A binder for this archaeal THUMP domain-containing protein faces a mixed chemical problem. The site is largely helical, with tryptophan and tyrosine rings lying among acidic and basic side chains, so a partner has to cover nonpolar surface while accommodating the charges beside it. All structures and binding effects here are model predictions, and experiments might show otherwise.

The target sequence is MREFNLLVATQRGREDDCMSELWYLLREVGDEKALYDRTGIPGLIIVKSSLNPFEAVRRLRELAEERPWEFRYVLKVTPIEIVVPTDLEKIREAVKDLLGKIAPNETFRVTVNKRATTLSSREVIEAAASVVDRKVDLKNPDKIVQIEILGEVTGVSVLSPLDILSIAKIKENFIRKLRQ

The starting binder, a 64-residue miniprotein, is RLSAEELLLLIEILFDKRHEEFMREVRKAMREGGDPEELEKAYRRFKRQYKKRLRKLAEKYFGQ

Computed backbone of the complex, before any changes:
Amino acid sequence: MREFNLLVATQRGREDDCMSELWYLLREVGDEKALYDRTGIPGLIIVKSSLNPFEAVRRLRELAEERPWEFRYVLKVTPIEIVVPTDLEKIREAVKDLLGKIAPNETFRVTVNKRATTLSSREVIEAAASVVDRKVDLKNPDKIVQIEILGEVTGVSVLSPLDILSIAKIKENFIRKLRQ
Amino acid sequence: RLSAEELLLLIEILFDKRHEEFMREVRKAMREGGDPEELEKAYRRFKRQYKKRLRKLAEKYFGQ
Repeated sequence: MREFNLLVATQRGREDDCMSELWYLLREVGDEKALYDRTGIPGLIIVKSSLNPFEAVRRLRELAEERPWEFRYVLKVTPIEIVVPTDLEKIREAVKDLLGKIAPNETFRVTVNKRATTLSSREVIEAAASVVDRKVDLKNPDKIVQIEILGEVTGVSVLSPLDILSIAKIKENFIRKLRQ
Repeated sequence: RLSAEELLLLIEILFDKRHEEFMREVRKAMREGGDPEELEKAYRRFKRQYKKRLRKLAEKYFGQ
């Protein structure tokens, strides 16, 4: 099982370009030791950054806001905290291990993105939600229990809504600022 | 005077011209394994050339 702490989206067929671009970008923000691999799923690569994954995303966001043109193949970066075999019980255990990231008065939702699996989204959401004794808010959650199924392995994170880096949004904001 | 989209395009073209050969070298090293010191040298060379060209572009269009 491969260890990773970043899931990166790119255009289908551009995975090698994305990996080399991200090698450069992570070095620009101080990670010279990151490891890169394919998932076998078009448009997705995995990364083991030597940085805390939330810090890596924060630094990449700052870089993208300053130099958005350098992000040609990287489209989205999702921090991943725990990787388990794709199995409902293993997913439930991972979510339970991260429960401390959701304060007792905070709301949550579960987000499931699945690839190459026969598990239904409903089964996964029910398994994950079963161990989270917090209030659900589907529209404006304080935290997101993010579940990323990649065939035989699944990444699990508890995110704040802004912890995912989206390059398209940053480029839109950059262009708007230049027009002023 | 350049529109925001035109300026962004010029910057992207400048970056593209400088990084293509360097990125091929990175991709090759990732695929086959490469000498870390040679990659580090290539990375530093790319950054020097790119910074120099970007500064020239900024001087031309922003009066810097």

The binder meets the site with two helices. Each round makes one mutation in the template, the best design so far, and compares the variant with it.

## Round 1: Phe22 to Gly

Assuming the binder acquires Phe22 to Gly, the complex is predicted to be less stable. Phe22, on the first helix, packs against target Trp23, whereas the variant has no reliable placement. Glycine removes the side chain and favors helices poorly, and either could contribute.

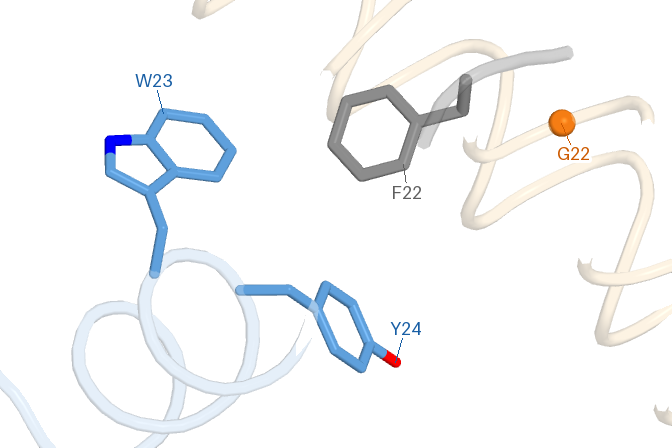
Binder Phe22 to Gly near target Trp23 and Tyr24, with the old side chain gray, the new residue orange and target residues blue. Each close-up shows one of several predicted models, with close polar atoms joined by dashes; the description keeps to bonds found in a majority of the models.

## Round 2: Tyr43 to Leu

For binding to the target, Tyr43 to Leu is predicted to be harmful. From the second helix, Tyr43 lies against target Trp23, Tyr24, Arg27 and Glu28 and hydrogen-bonds to Glu28. Leucine lacks both ring and hydroxyl, which may explain why its binding arrangement is uncertain.

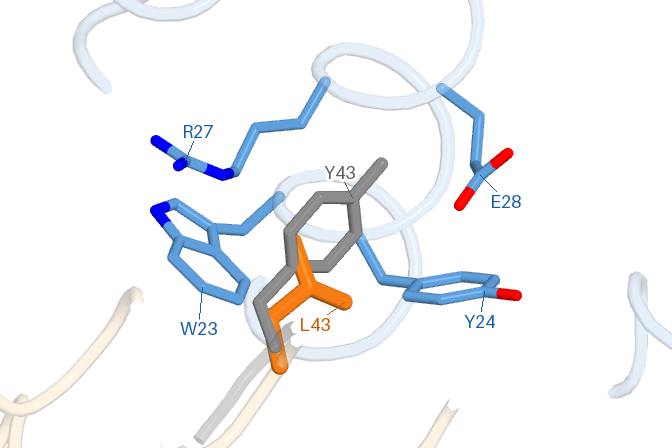
Binder Tyr43 to Leu beside target Trp23, Tyr24, Arg27 and Glu28.

## Round 3: His19 to Gln

The His19 to Gln variant matches the template in computed affinity. His19, on the first helix, only grazes target Arg72, and glutamine finds no lasting partner, so little seems at stake. A new salt bridge from binder Glu12 to target Lys171 brings no net gain.

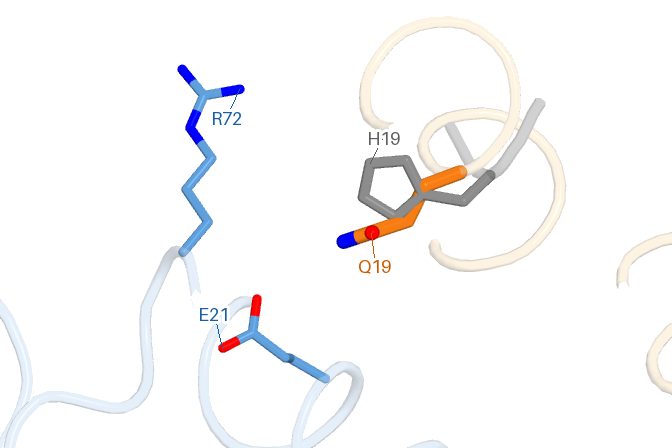
Binder His19 to Gln near target Glu21 and Arg72.

## Round 4: Met30 to Gln

With Met30 to Gln, the modelled binder appears to bind less tightly. Met30, late in the first helix, nestles among target Met19, Ser20, Trp23 and Tyr36. The variant cannot be placed with confidence. Glutamine has similar reach, but its amide probably suits this largely nonpolar patch poorly.

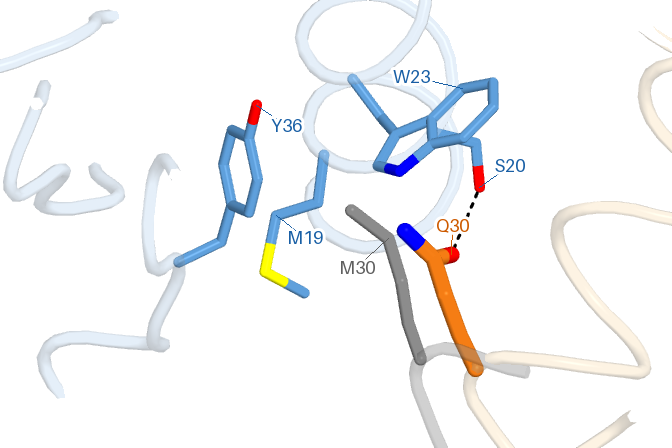
Binder Met30 to Gln among target Met19, Ser20, Trp23 and Tyr36.

## Round 5: Phe15 to Gln

If Phe15 changes to Gln, the complex is expected to lose stability. The first-helix phenyl ring rests on target Trp69 and Glu70, and without it the docking becomes uncertain. A polar amide is presumably a poor substitute against the tryptophan's broad face.

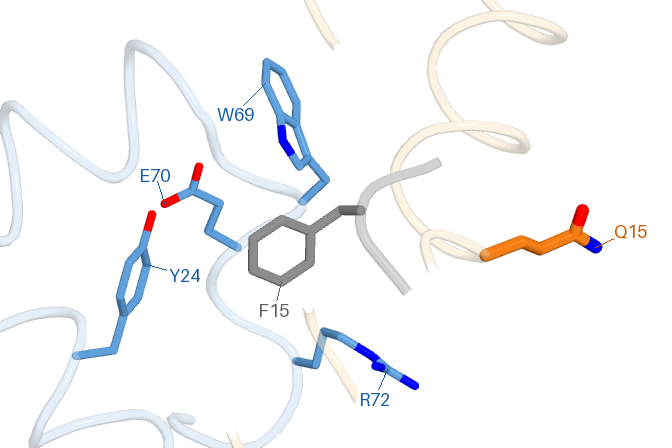
Binder Phe15 to Gln, overlaid on the template's pose, with target Tyr24, Trp69, Glu70 and Arg72.

## Round 6: Val26 to Ala

Val26 to Ala is predicted to harm binding. Valine reaches from the first helix to target Ser20 and Trp23, while the variant settles into no dependable position. Alanine favors helices, so lost nonpolar bulk is the likelier cause.

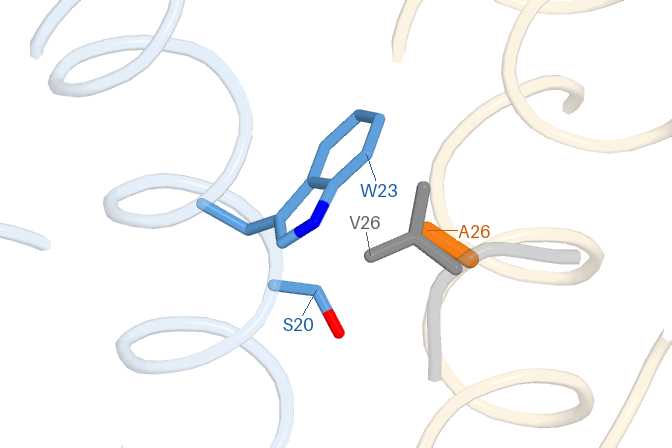
Binder Val26 to Ala beside target Ser20 and Trp23.

## Round 7: Asp16 to Asn

The binder's Asp16 to Asn variant has about the template's predicted affinity. This first-helix aspartate packs against target Arg72 and forms a salt bridge with it. Asparagine keeps only the packing, suggesting that the charge pair adds little, as is common where water competes.

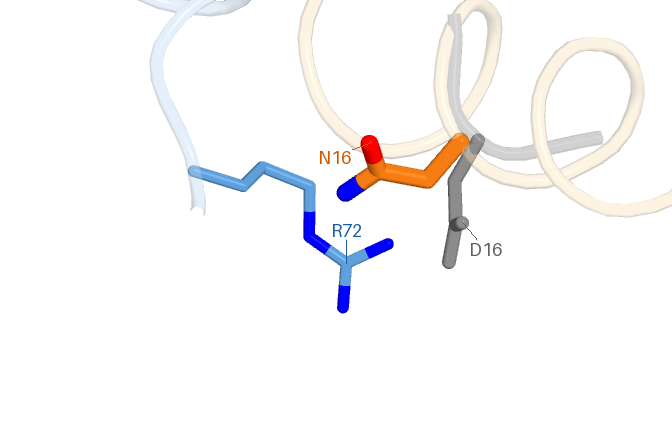
Binder Asp16 to Asn beside target Arg72.

## Round 8: Phe15 to His

With Phe15 to His, the binder is expected to hold the target less tightly. The packing on target Trp69 and Glu70 gives way to an uncertain arrangement. Histidine is aromatic but smaller and more polar, so, taken with glutamine, it points to a need for a large nonpolar surface.

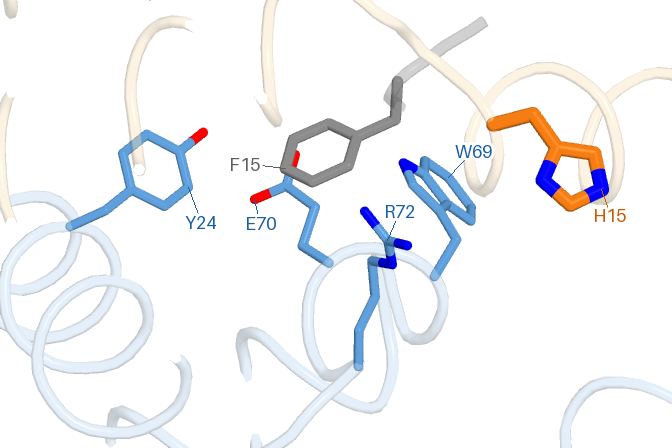
Binder Phe15 to His, overlaid on the template's pose, with target Tyr24, Trp69, Glu70 and Arg72.

## Round 9: His19 to Met

Assuming the binder acquires His19 to Met, the complex is predicted to be more stable. Where histidine brushes target Arg72, methionine packs on target Tyr24. Its flexible, nonpolar chain plausibly suits that ring better than histidine or glutamine does. Binder Ala4 and Arg27 lose their packing on target Arg179 and Ser20, respectively. This variant becomes the template.

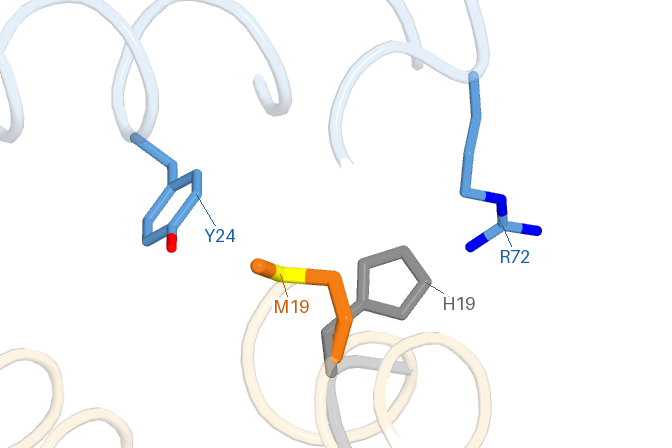
Binder His19 to Met near target Tyr24 and Arg72.

## Round 10: Ala4 to Lys

For predicted binding, Ala4 to Lys is inconsequential. Near the start of the first helix, alanine scarcely reaches target Leu178, and lysine makes no persistent contact. Elsewhere, binder Arg27 regains target Ser20, while binder Glu40 approaches the like-charged target Glu32. Position 4 seems peripheral, and alanine stays.

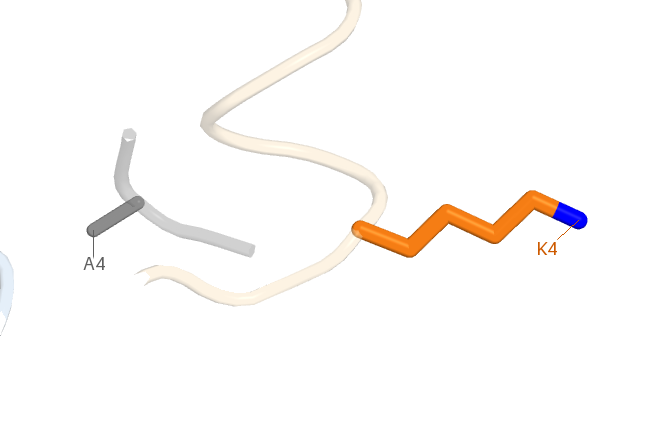
Binder Ala4 to Lys, with the old binder overlaid on the new pose and no target residue near enough to draw.

## Round 11: Glu12 to Met

The Glu12 to Met variant is level with the template in modelled affinity. Both side chains pack on target Trp69 from the first helix. Glutamate's methylene groups may already supply the useful surface, and it is retained.

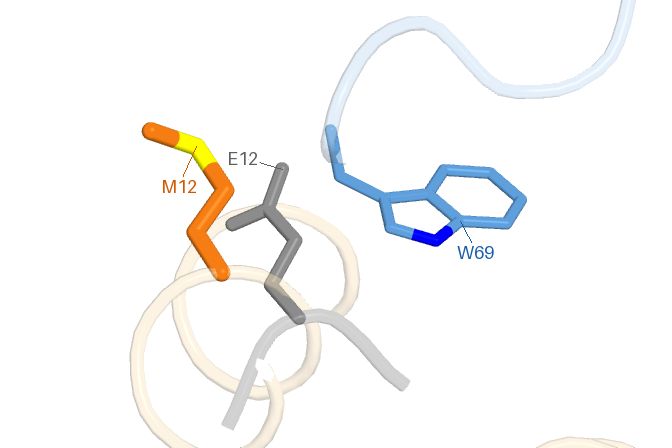
Binder Glu12 to Met beside target Trp69.

## Round 12: Tyr43 to Ile

With Tyr43 to Ile, binding appears weaker in the prediction. Tyrosine covers target Trp23, Tyr24 and Arg27 and hydrogen-bonds to Glu28, but the isoleucine variant has no trustworthy placement. As with leucine, nonpolar character alone seems insufficient.

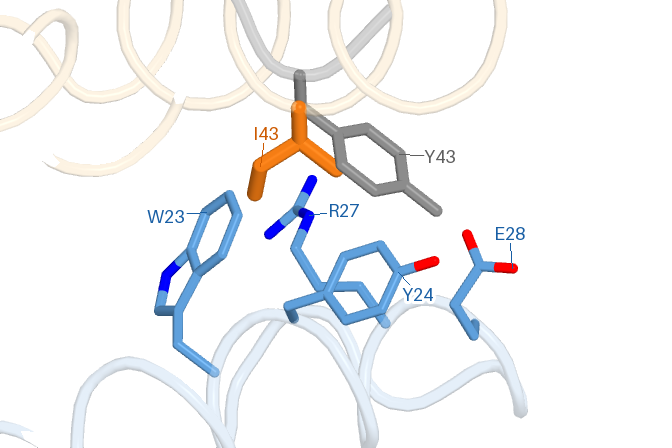
Binder Tyr43 to Ile, overlaid on the template's pose, with target Trp23, Tyr24, Arg27 and Glu28.

## Round 13: Tyr43 to Asp

If Tyr43 changes to Asp, the complex is expected to be far less stable. Its geometry is again unresolved. Aspartate gives up the ring and hydroxyl and would also bring negative charge toward target Glu28, which may explain the heavier penalty.

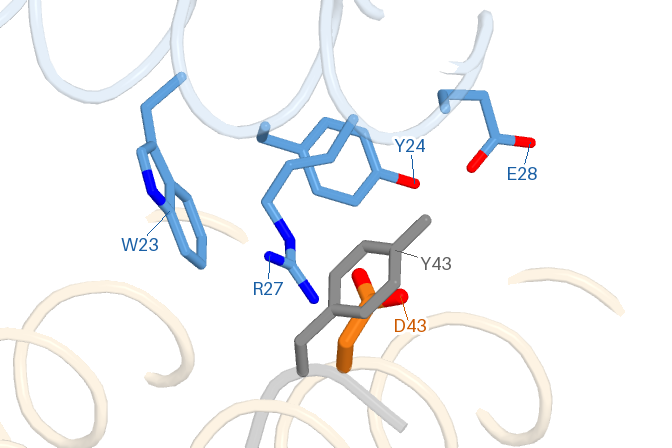
Binder Tyr43 to Asp beside target Trp23, Tyr24, Arg27 and Glu28.

## Round 14: Arg27 to Gln

The binder's Arg27 to Gln mutation is predicted to benefit binding. This first-helix arginine packs on target Asp16 and forms a salt bridge with Asp17. Glutamine keeps the packing and hydrogen-bonds to target Asp17 and Ser20, while binder Phe22 gains contact with target Tyr24. The shorter amide may fit these polar groups better and cost less to remove from water. The mutation joins Met19 in the template.

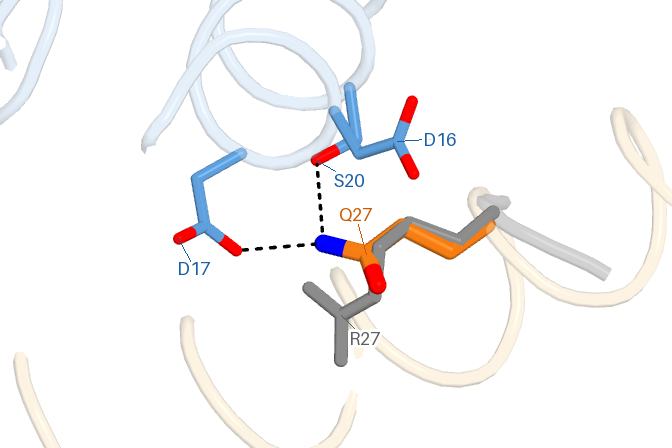
Binder Arg27 to Gln beside target Asp16, Asp17 and Ser20.

## Round 15: Met30 to Trp

The Met30 to Trp variant matches the template in computed affinity. Tryptophan keeps methionine's contacts with target Met19, Ser20, Trp23 and Tyr36, so the patch apparently accepts a larger nonpolar group. Binder Phe15 replaces Phe22 against target Tyr24, and binder Met23 reaches target Tyr73. With no net gain, Met30 stays.

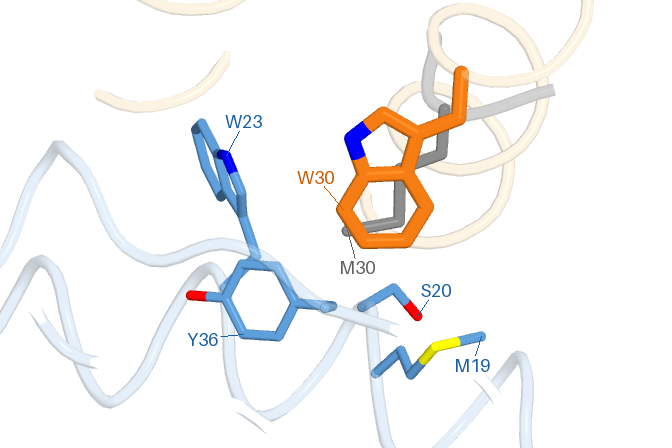
Binder Met30 to Trp among target Met19, Ser20, Trp23 and Tyr36.

## Round 16: Tyr50 to Trp

With Tyr50 to Trp, the modelled binder appears to bind just as tightly. The second-helix tyrosine hydrogen-bonds to target Trp69, whereas tryptophan only skims Trp69 and Glu70. Contacts shift elsewhere: binder Glu12 pairs with target Lys171, for example, while binder Leu8 leaves target Leu178. The hydrogen bond seems dispensable or compensated, and Tyr50 remains.

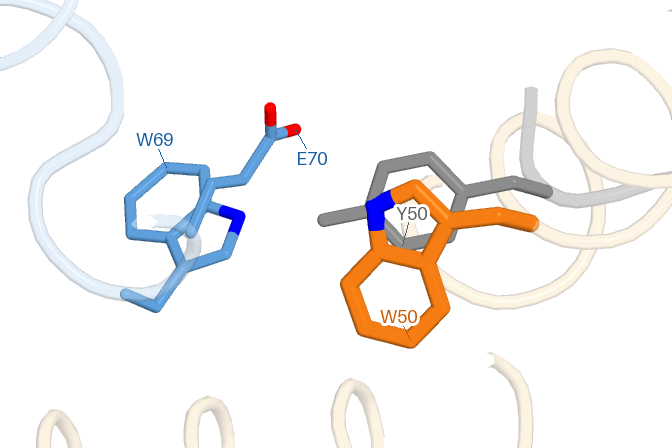
Binder Tyr50 to Trp near target Trp69 and Glu70.

## Round 17: Met30 to Ile

Assuming the binder acquires Met30 to Ile, the complex is predicted to be far less stable. Isoleucine touches target Met19 but loses Ser20, Trp23 and Tyr36, and binder Glu5 stops packing on target Arg179. Short and branched near the backbone, it probably cannot span the patch that methionine and tryptophan cover.

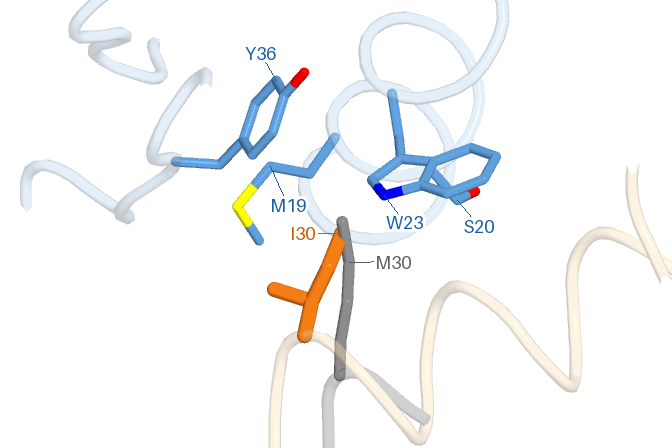
Binder Met30 to Ile near target Met19, Ser20, Trp23 and Tyr36.

## Round 18: Phe22 to Leu

For binding to the target, Phe22 to Leu is predicted to be highly beneficial. Phenylalanine contacts target Trp23 and Tyr24, and leucine only Trp23. However, binder Phe15 gains target Tyr24, and binder Met23 gains target Asp17 and Tyr73. Leucine may let its neighbors settle while keeping packing that glycine cannot supply. Similar shifts bring no benefit in round 15, so contacts do not fully explain the gain. The mutation is kept.

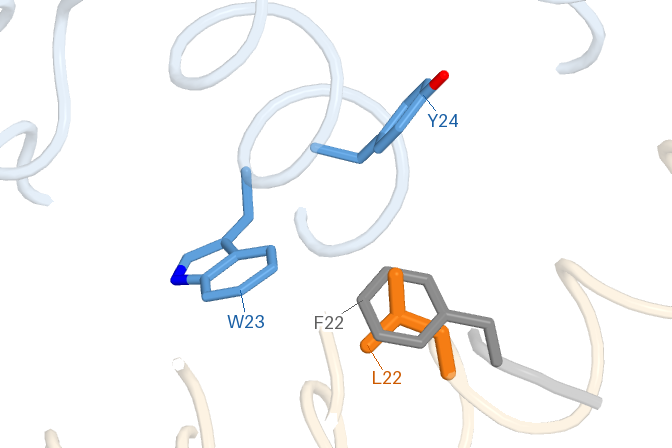
Binder Phe22 to Leu beside target Trp23 and Tyr24.

## What the target asks of a binder

The best design combines His19 to Met, Phe22 to Leu and Arg27 to Gln. It has a confidently modelled interface and is predicted to bind far better than the starting binder.

Its sequence is RLSAEELLLLIEILFDKRMEELMREVQKAMREGGDPEELEKAYRRFKRQYKKRLRKLAEKYFGQ

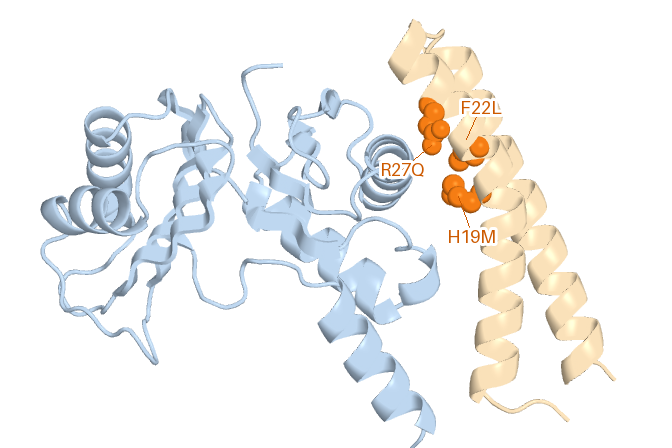
The final complex, with the target pale blue, the binder pale orange and the side chains that differ from the start as orange spheres.

The predictions favor well-fitted nonpolar cover for the target's aromatic rings. Around target Trp23, the binder does best with medium-sized leucine at 22, valine rather than alanine at 26, and a far-reaching nonpolar residue, methionine or tryptophan, at 30. Binder Met19 suits target Tyr24, and binder Phe15 spans Tyr24 and Trp69. Tyrosine is preferred at binder position 43, where it both packs and hydrogen-bonds to target Glu28. At binder position 27, a neutral amide is favored over arginine for target Asp17 and Ser20.

Binder positions 4, 12, 16 and 50 tolerate the substitutions tried, while other contacts, such as those of binder Leu8, Met23 and Lys47, remain untested. The predictions argue against polar replacements at 15, glycine at 22, glutamine or isoleucine at 30, and leucine, isoleucine or especially aspartate at 43.